Side-chain replacements in a minibinder against the molybdopterin synthase sulfur carrier subunit

The starting design was a helical minibinder of 94 residues, laid against the molybdopterin synthase sulfur carrier subunit from Alphaproteobacteria. Every structure and every effect on binding described here came from a computer prediction, and none was measured.

Target sequence: MKIIYFSWVRERIGINHEIINLPKDINNIEKLLDFLSHKGSGYKDALSNKKVLKFSVNFEFVDITHKIKNDDEIAIFPPVTGG

Starting design: GPKADAFWDRLMAEHDELSRELSEEGLSTREINRPFMEIYDENAPAAEAILAEAPEMTEEEVDERLEKVKSKILKKVKKLLKKLLKKVRKKRKQ

Folding the sequences together gives this model.
């Protein structure tokens, strides 16, 4: 699985993309975020507030409940944030 | 915040319409959405700056400035995708 990170998600995680082997019990984006959040403090910082994040699967924009497979390409990015 | 959410929703509504048209003309979902995501990422900081200054502006000024950022994104995407469509049509011969 390829995962692409944008904007402040990219900055907090410290890389712009990575390739992982998706664990068999992870079948949607929400579970993927929980898994990634355990990889380090930057991941937890970027991914813990799931409500503000946007996603794509194979370049289709989807919600957090969307099902995923190991051969998918995922993008994770924030919306613009206001002060 | 509500202004940020509305900005995303309006941008996506117009992009979805453009995406449907270009998909029917022969562009793939990847060919349409990858440039959109990259152009969005480049221009999102301009929208964030406007939202940070919003308490010092009227709601009408905020809406006008956000509309300009949205239009800039969509104009760039449309220009790039029209060029790509011409290239794809040439590669598919006649």
């Amino acid at each position: 699985m390829k995962i692409i990170y944008f904007s402040w998600v990219r900055e907090r995680i410290g890389i712009n993309h990575e390739i992982i082997n998706l664990p068999k019990d992870i079948n949607n984006i929400e579970k993927l975020l929980d898994f990634l959040s355990h990889k380090g403090s930057g991941y937890k910082d970027a991914l813990s507030n799931k409500k503000v994040l946007k996603f794509s699967v194979n370049f289709e924009f989807v919600d957090i409940t969307h099902k995923i497979k190991n051969d998918d390409e995922i993008a994770i990015f924030p919306p613009v944030t206001g002060g | 915040g509500p202004k940020a959410d509305a900005f995303w929703d309006r941008l996506m509504a117009e992009h979805d319409e453009l995406s449907r048209e270009l998909s029917e003309e022969g562009l793939s979902t990847r060919e349409i959405n990858r440039p959109f995501m990259e152009i969005y990422d480049e221009n999102a900081p301009a929208a964030e700056a406007i939202l940070a200054e919003a308490p010092e502006m009227t709601e009408e000024e905020v809406d006008e400035r956000l509309e300009k950022v949205k239009s800039k994104i969509l104009k760039k995407v449309k220009k790039l995708l029209k060029k790509l469509l011409k290239k794809v049509r040439k590669k598919r011969k006649q």

The binder's second helix made most of the contacts, running from the target's Phe59 and Phe61, past its Phe6 and Ser7, to its C-terminal tail around Val80. The first helix added contacts with the target's Lys54, Phe61, Phe77 and Val80. Each step was made on the current lead and compared with it. All replacements are in the binder.

1. F36N and D41Q changed two second-helix residues. Phe36 had rested on the target's Phe61, while Asp41 touched its Phe6, hydrogen-bonded to its Ser7 backbone and formed a salt bridge with its Arg10. The variant scored far below the lead, with no reliable binding pose. Losing an aromatic contact, a charge pair or both could explain that.

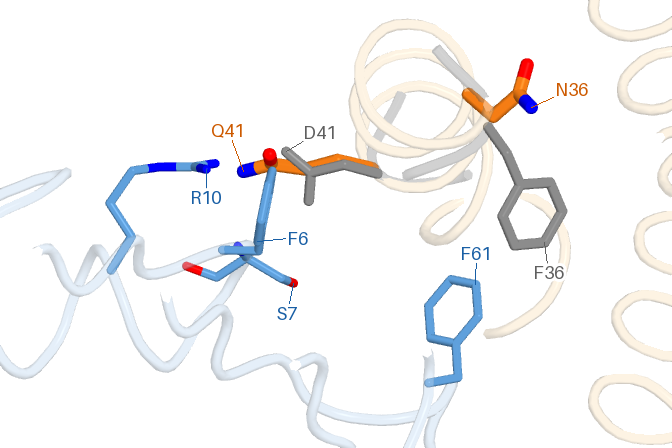
D41Q and F36N overlaid on the earlier pose near target Phe6, Ser7, Arg10 and Phe61, with old side chains gray, new ones orange and the target blue. Here and below, any dashes link polar atoms that lie close in one sampled model; a bond that most other predictions lack is treated as absent in the text.

2. F7Y, R30I, A44Q and L51V came together. Phe7 had touched the target's Val80, which Ala44 only grazed; Leu51 lay on its Gly82; and Arg30 met its Phe59 and paired with its Glu73. Predicted affinity was about unchanged. Tyr7 and Ile30 kept the packing, Gln44 reached the target's Ser7 and Pro79 backbone, and Val51 met its Val80 and Thr81. These gains may have offset the loss of the salt bridge and of binder Tyr40's hold on the tail.

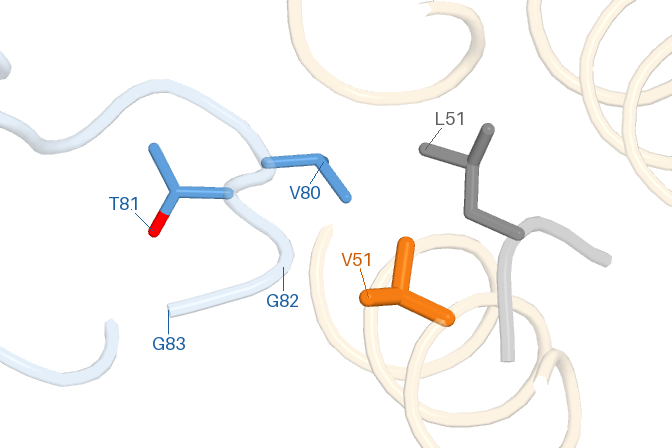
L51V beside target Val80, Thr81, Gly82 and Gly83.

3. D41N and E48K removed two acids: Asp41, partner of the target's Arg10, and Glu48, which packed on its Val80 and Thr81 and bonded to the Thr81 backbone. Predicted affinity fell steeply, and the model could not place the binder with confidence. Both amides tried at 41 accompanied large losses, suggesting that the charge mattered, though neither was tested alone.

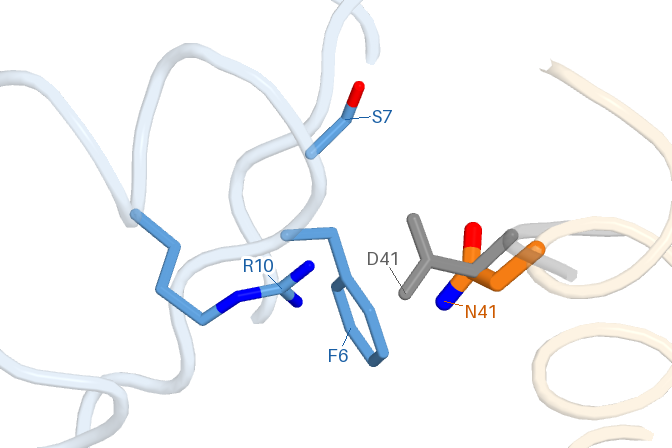
D41N overlaid on the earlier pose near target Phe6, Ser7 and Arg10.

4. R30D and N33D altered two residues lying on the target's Phe59. Arg30 also paired with its Glu73, and Asn33 touched its Phe61 and hydrogen-bonded to the Phe59 backbone. This was expected to hurt badly, and no dependable pose emerged. Two carboxylates probably suited an aromatic patch flanked by the target's Glu60 and Glu73 poorly.

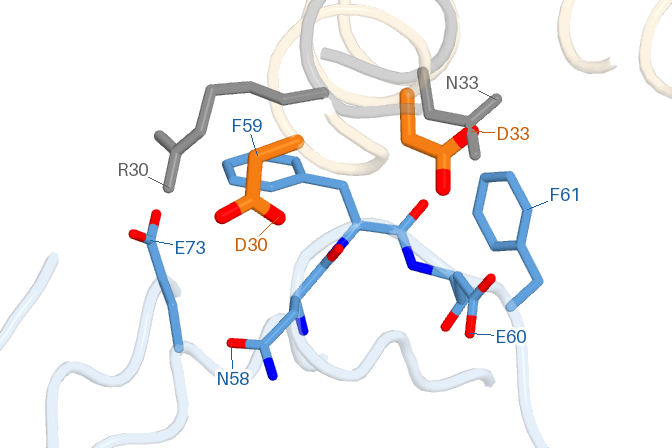
N33D and R30D overlaid on the earlier pose near target Phe59, Glu60, Phe61 and Glu73.

5. A4I enlarged a loop residue touching the target's Val80, and R34E reversed the charge of one that lay on its Phe59 and paired with its Glu73. The variant scored level with the lead. Ile4 spread along the tail from Pro79 to Gly82 and Glu34 stayed on Phe59, while binder Glu48 lost its backbone bond. The salt bridge from 34 was either dispensable or compensated for.

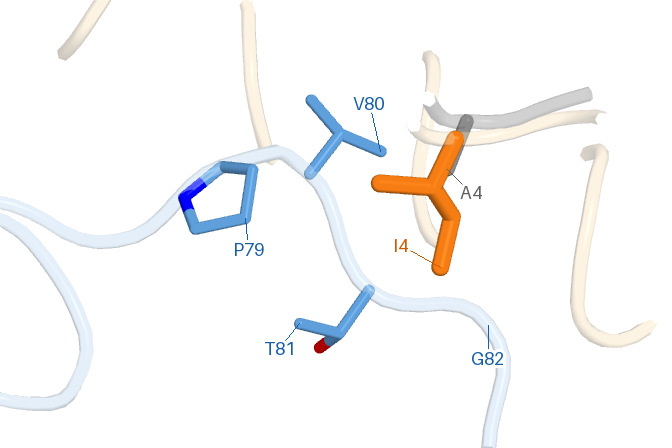
A4I beside target Pro79, Val80, Thr81 and Gly82.

6. R30D and N33D returned at the target's Phe59, joined by E48L at its Val80 and Thr81, and by I73S, a third-helix position with no steady target contact. The result was expected to be a much weaker binder, and its placement was uncertain. The two aspartates had done this by themselves in step 4, so little could be learned about the others.

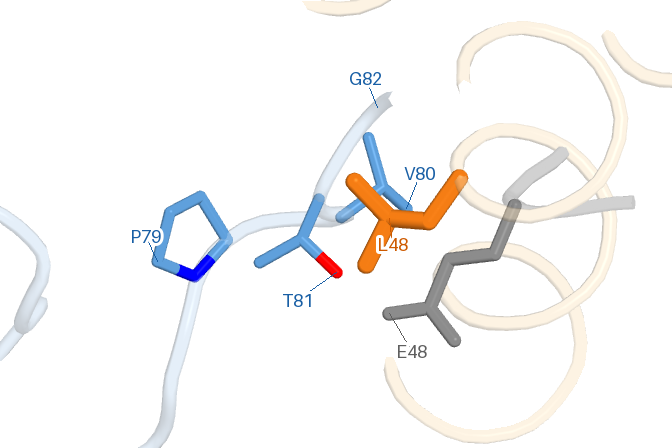
E48L overlaid on the earlier pose near target Pro79, Val80, Thr81 and Gly82.

7. A4V and A52M enlarged alanines, one touching the target's Val80 and one grazing its Gly83. Predicted affinity held steady. Val4 covered the target's Pro79 to Thr81 and Met52 reached its Gly82, but binder Leu51 shifted from Gly82 to Val80 and Glu48 lost its backbone bond. Extra bulk here seemed merely to trade contacts.

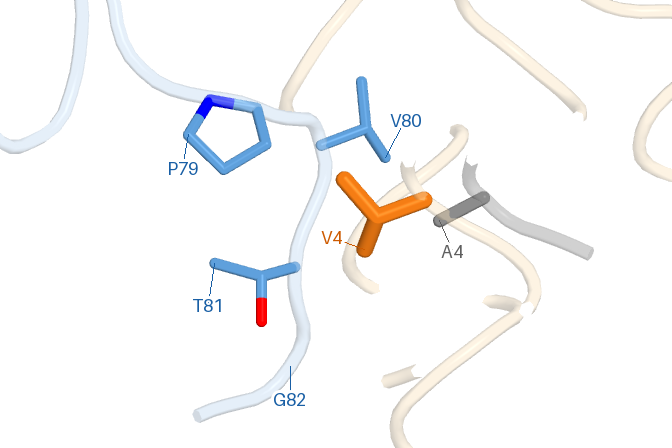
A4V beside target Pro79, Val80, Thr81 and Gly82.

8. R30D, at the partner of the target's Glu73, was combined with Y40F. Tyr40 had packed on the target's Val80 and hydrogen-bonded to its backbone. The pair scored below the lead. Asp30 still touched Phe59 and Phe40 still touched Val80, but both polar links were gone. Since step 2 had tolerated losing those links, an acid near Glu73 may have added a penalty of its own.

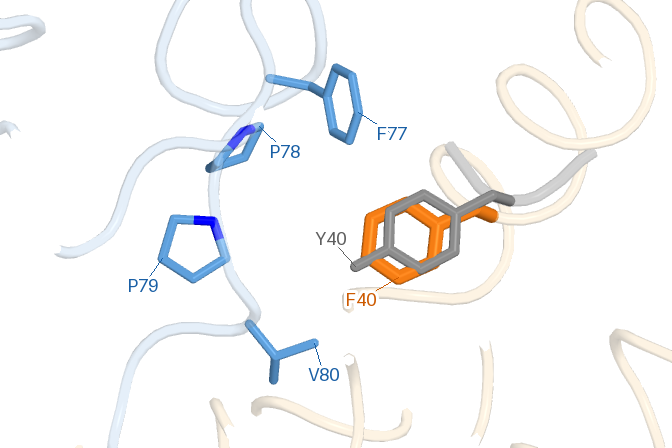
Y40F beside target Phe77, Pro78, Pro79 and Val80.

9. M37L changed a residue lying on the target's Phe59 and Phe61, and A44M lengthened one that scarcely reached its Val80. Predicted affinity rose, making this the current lead. Leu37 touched four target phenylalanines (6, 59, 61 and 77), and Met44 packed against the target's Ser7, Pro78 and Val80. Fuller hydrophobic packing was the likely reason, though the credit could not be divided.

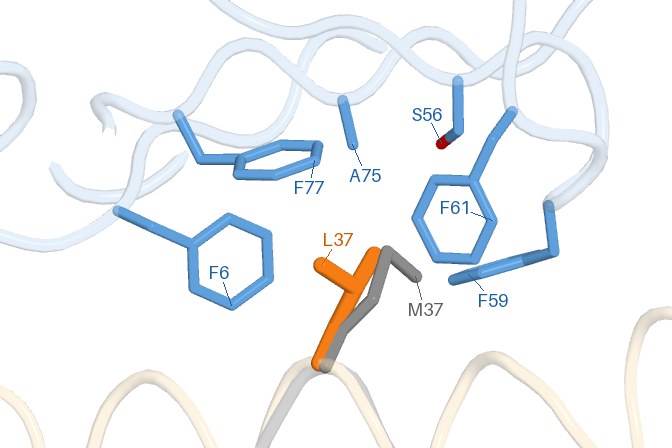
M37L among target Phe6, Ser56, Phe59, Phe61, Ala75 and Phe77.

10. E48Y and L51T both faced the target's tail, where Glu48 had packed on Val80 and Thr81 and bonded to Thr81, and Leu51 had touched Val80 and Gly82. They were expected to help, and were carried forward. Tyr48 packed against and hydrogen-bonded to the target's Trp8 and also bonded to its Pro79 backbone, while Thr51 hardly touched the target. Reaching Trp8 may have outweighed the contacts with Val80 that binder Tyr40 lost.

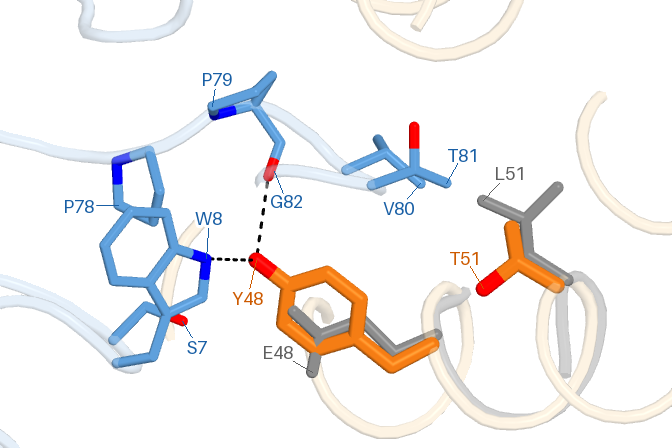
E48Y and L51T near target Ser7, Trp8 and Pro78 through Gly82.

11. A4M and R34K came next. Ala4 now only brushed the target's tail, and Arg34 lay on its Phe59, paired with its Glu73 and sat near its like-charged Lys2. Predicted affinity fell. Met4 packed on Val80 and Thr81, Lys34 kept Phe59 without the salt bridge, and binder Tyr48 traded its bond to Pro79 for one to Ser7. The contacts gave no clear cause, as step 5 had tolerated losing that bridge.

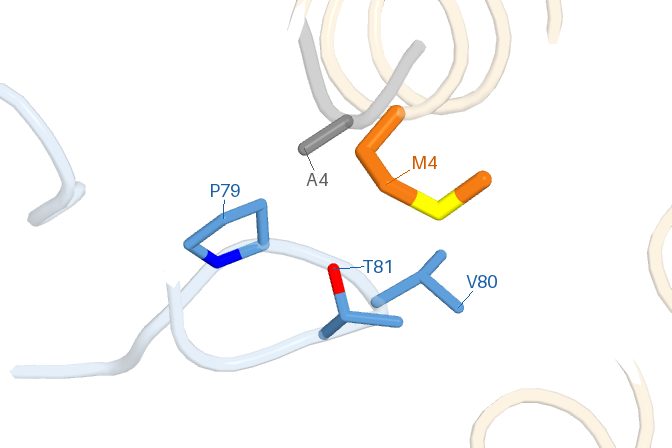
A4M beside target Pro79, Val80 and Thr81.

12. A4M was tried again, with T29L, Y48E and K76E. Ala4 had brushed the tail, Thr29 touched the target's Glu60, Tyr48 held its Trp8 and Pro79, and Lys76 had no steady contact. This variant scored above the lead and replaced it. Leu29 added the target's Phe59, and the restored Glu48 packed on its Trp8 and bonded to that residue's backbone. Met4 and Glu76 made no lasting contact. Elsewhere, binder Asp5 met the target's Lys54, His15 met its Phe61, and Tyr40 regained its bond to Val80. Broader coverage of the aromatic patch plausibly helped, but no replacement was isolated.

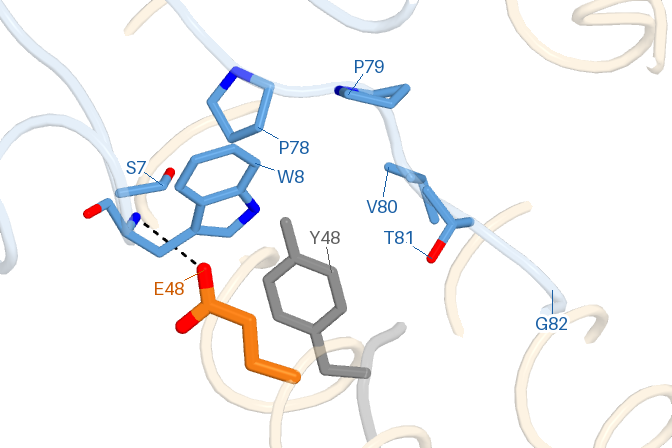
Y48E near target Ser7, Trp8 and Pro78 through Gly82.

13. D5N removed the acid now paired with the target's Lys54, and N33D charged the residue bonded to its Phe59 backbone. The variant was expected to be a far weaker binder and had no trustworthy pose. Aspartate cannot donate a side-chain hydrogen bond as asparagine can, which might explain why every variant with Asp33 fared badly, though the lost charge at 5 could also have counted.

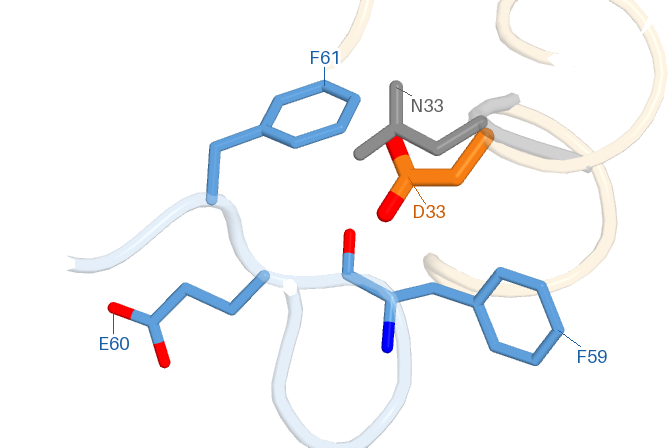
N33D overlaid on the earlier pose near target Phe59, Glu60 and Phe61.

14. L29T, R30D, M44R and T51L were combined. Leu29 had covered the target's Phe59 and Glu60, Arg30 paired with its Glu73, Met44 lay on its Ser7 and Val80, and Thr51 grazed its Thr81. Predicted affinity dropped sharply, leaving no convincing pose. Asp30 was again a suspect, as was an arginine placed in a packed site near the target's Arg10.

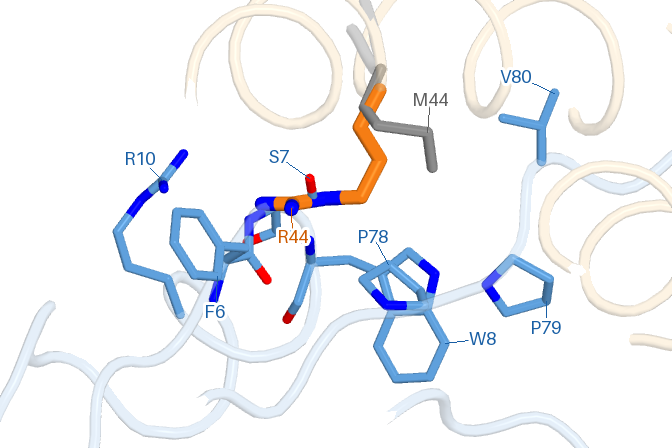
M44R overlaid on the earlier pose near target Phe6, Ser7, Trp8, Arg10 and Val80.

15. D5N, at the partner of the target's Lys54, was paired with F7W, at a ring resting on its Val80. They scored far below the lead. Trp7 kept Val80, but Asn5 lost steady contact, binder Trp8 and His15 left the target's Phe61, and binder Tyr40 stopped packing on Val80. The missing salt bridge or the larger ring may have shifted the first helix.

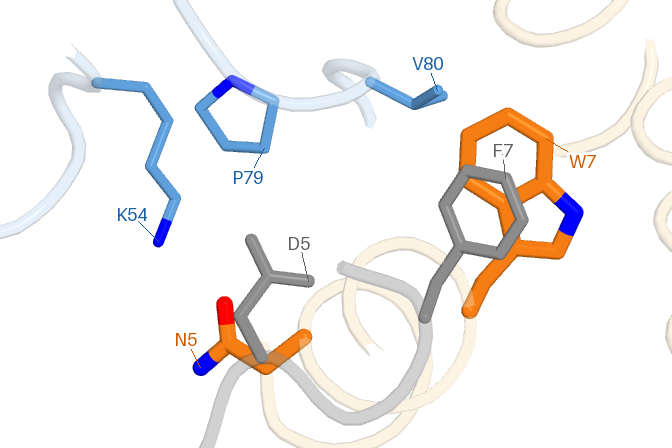
D5N and F7W near target Lys54, Pro79 and Val80.

16. R30D and Y40F were repeated on the newer lead. Arg30 still paired with the target's Glu73, while Tyr40 now packed on its Phe77 and Val80 and bonded to the backbones of Pro78 and Val80. The pair was expected to hurt severely, and no confident placement was found. The loss exceeded that in step 8, perhaps because the hydroxyl now had more to do.

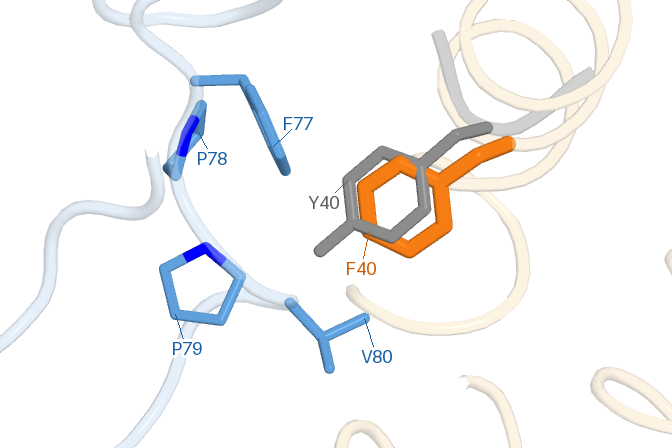
Y40F beside target Phe77, Pro78, Pro79 and Val80.

The best design was the one from step 12, carrying A4M, T29L, M37L, A44M, L51T and K76E. It scored far above the start, with a confidently predicted interface.

Final design: GPKMDAFWDRLMAEHDELSRELSEEGLSLREINRPFLEIYDENMPAAEAITAEAPEMTEEEVDERLEKVKSKILKEVKKLLKKLLKKVRKKRKQ

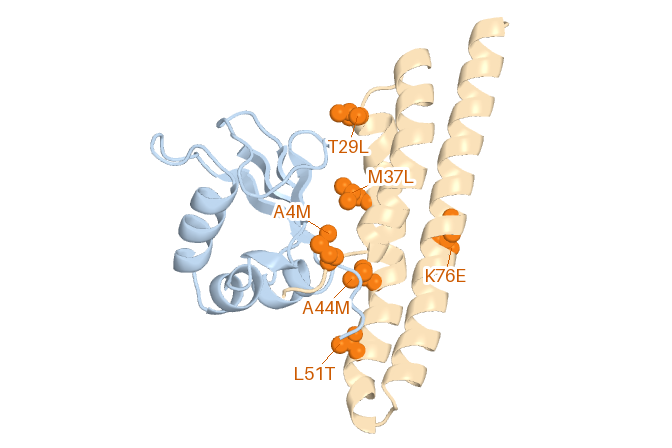
The final complex, with the target pale blue, the binder pale orange and side chains that differ from the start as orange spheres.

The predictions favored hydrophobic cover for the target's Phe6, Phe59, Phe61 and Phe77, with leucine at binder position 37, supported by Trp8, Met12, Leu29 and Phe36. Near the target's Ser7 and Val80 they favored binder Met44, with Phe7 on Val80 and either tyrosine or glutamate at 48 reaching the target's Trp8. Around this packing they favored the binder's Asn33 and Tyr40 as backbone hydrogen-bond partners, and its Asp41, Asp5 and Arg30 opposite the target's Arg10, Lys54 and Glu73.

They argued against aspartate at binder positions 30 or 33, amides in place of Asp41 or Asp5, and removing the Tyr40 hydroxyl, while extra bulk at 4 or 52 brought no clear gain. Every replacement was made alongside others, so these preferences remain inferences.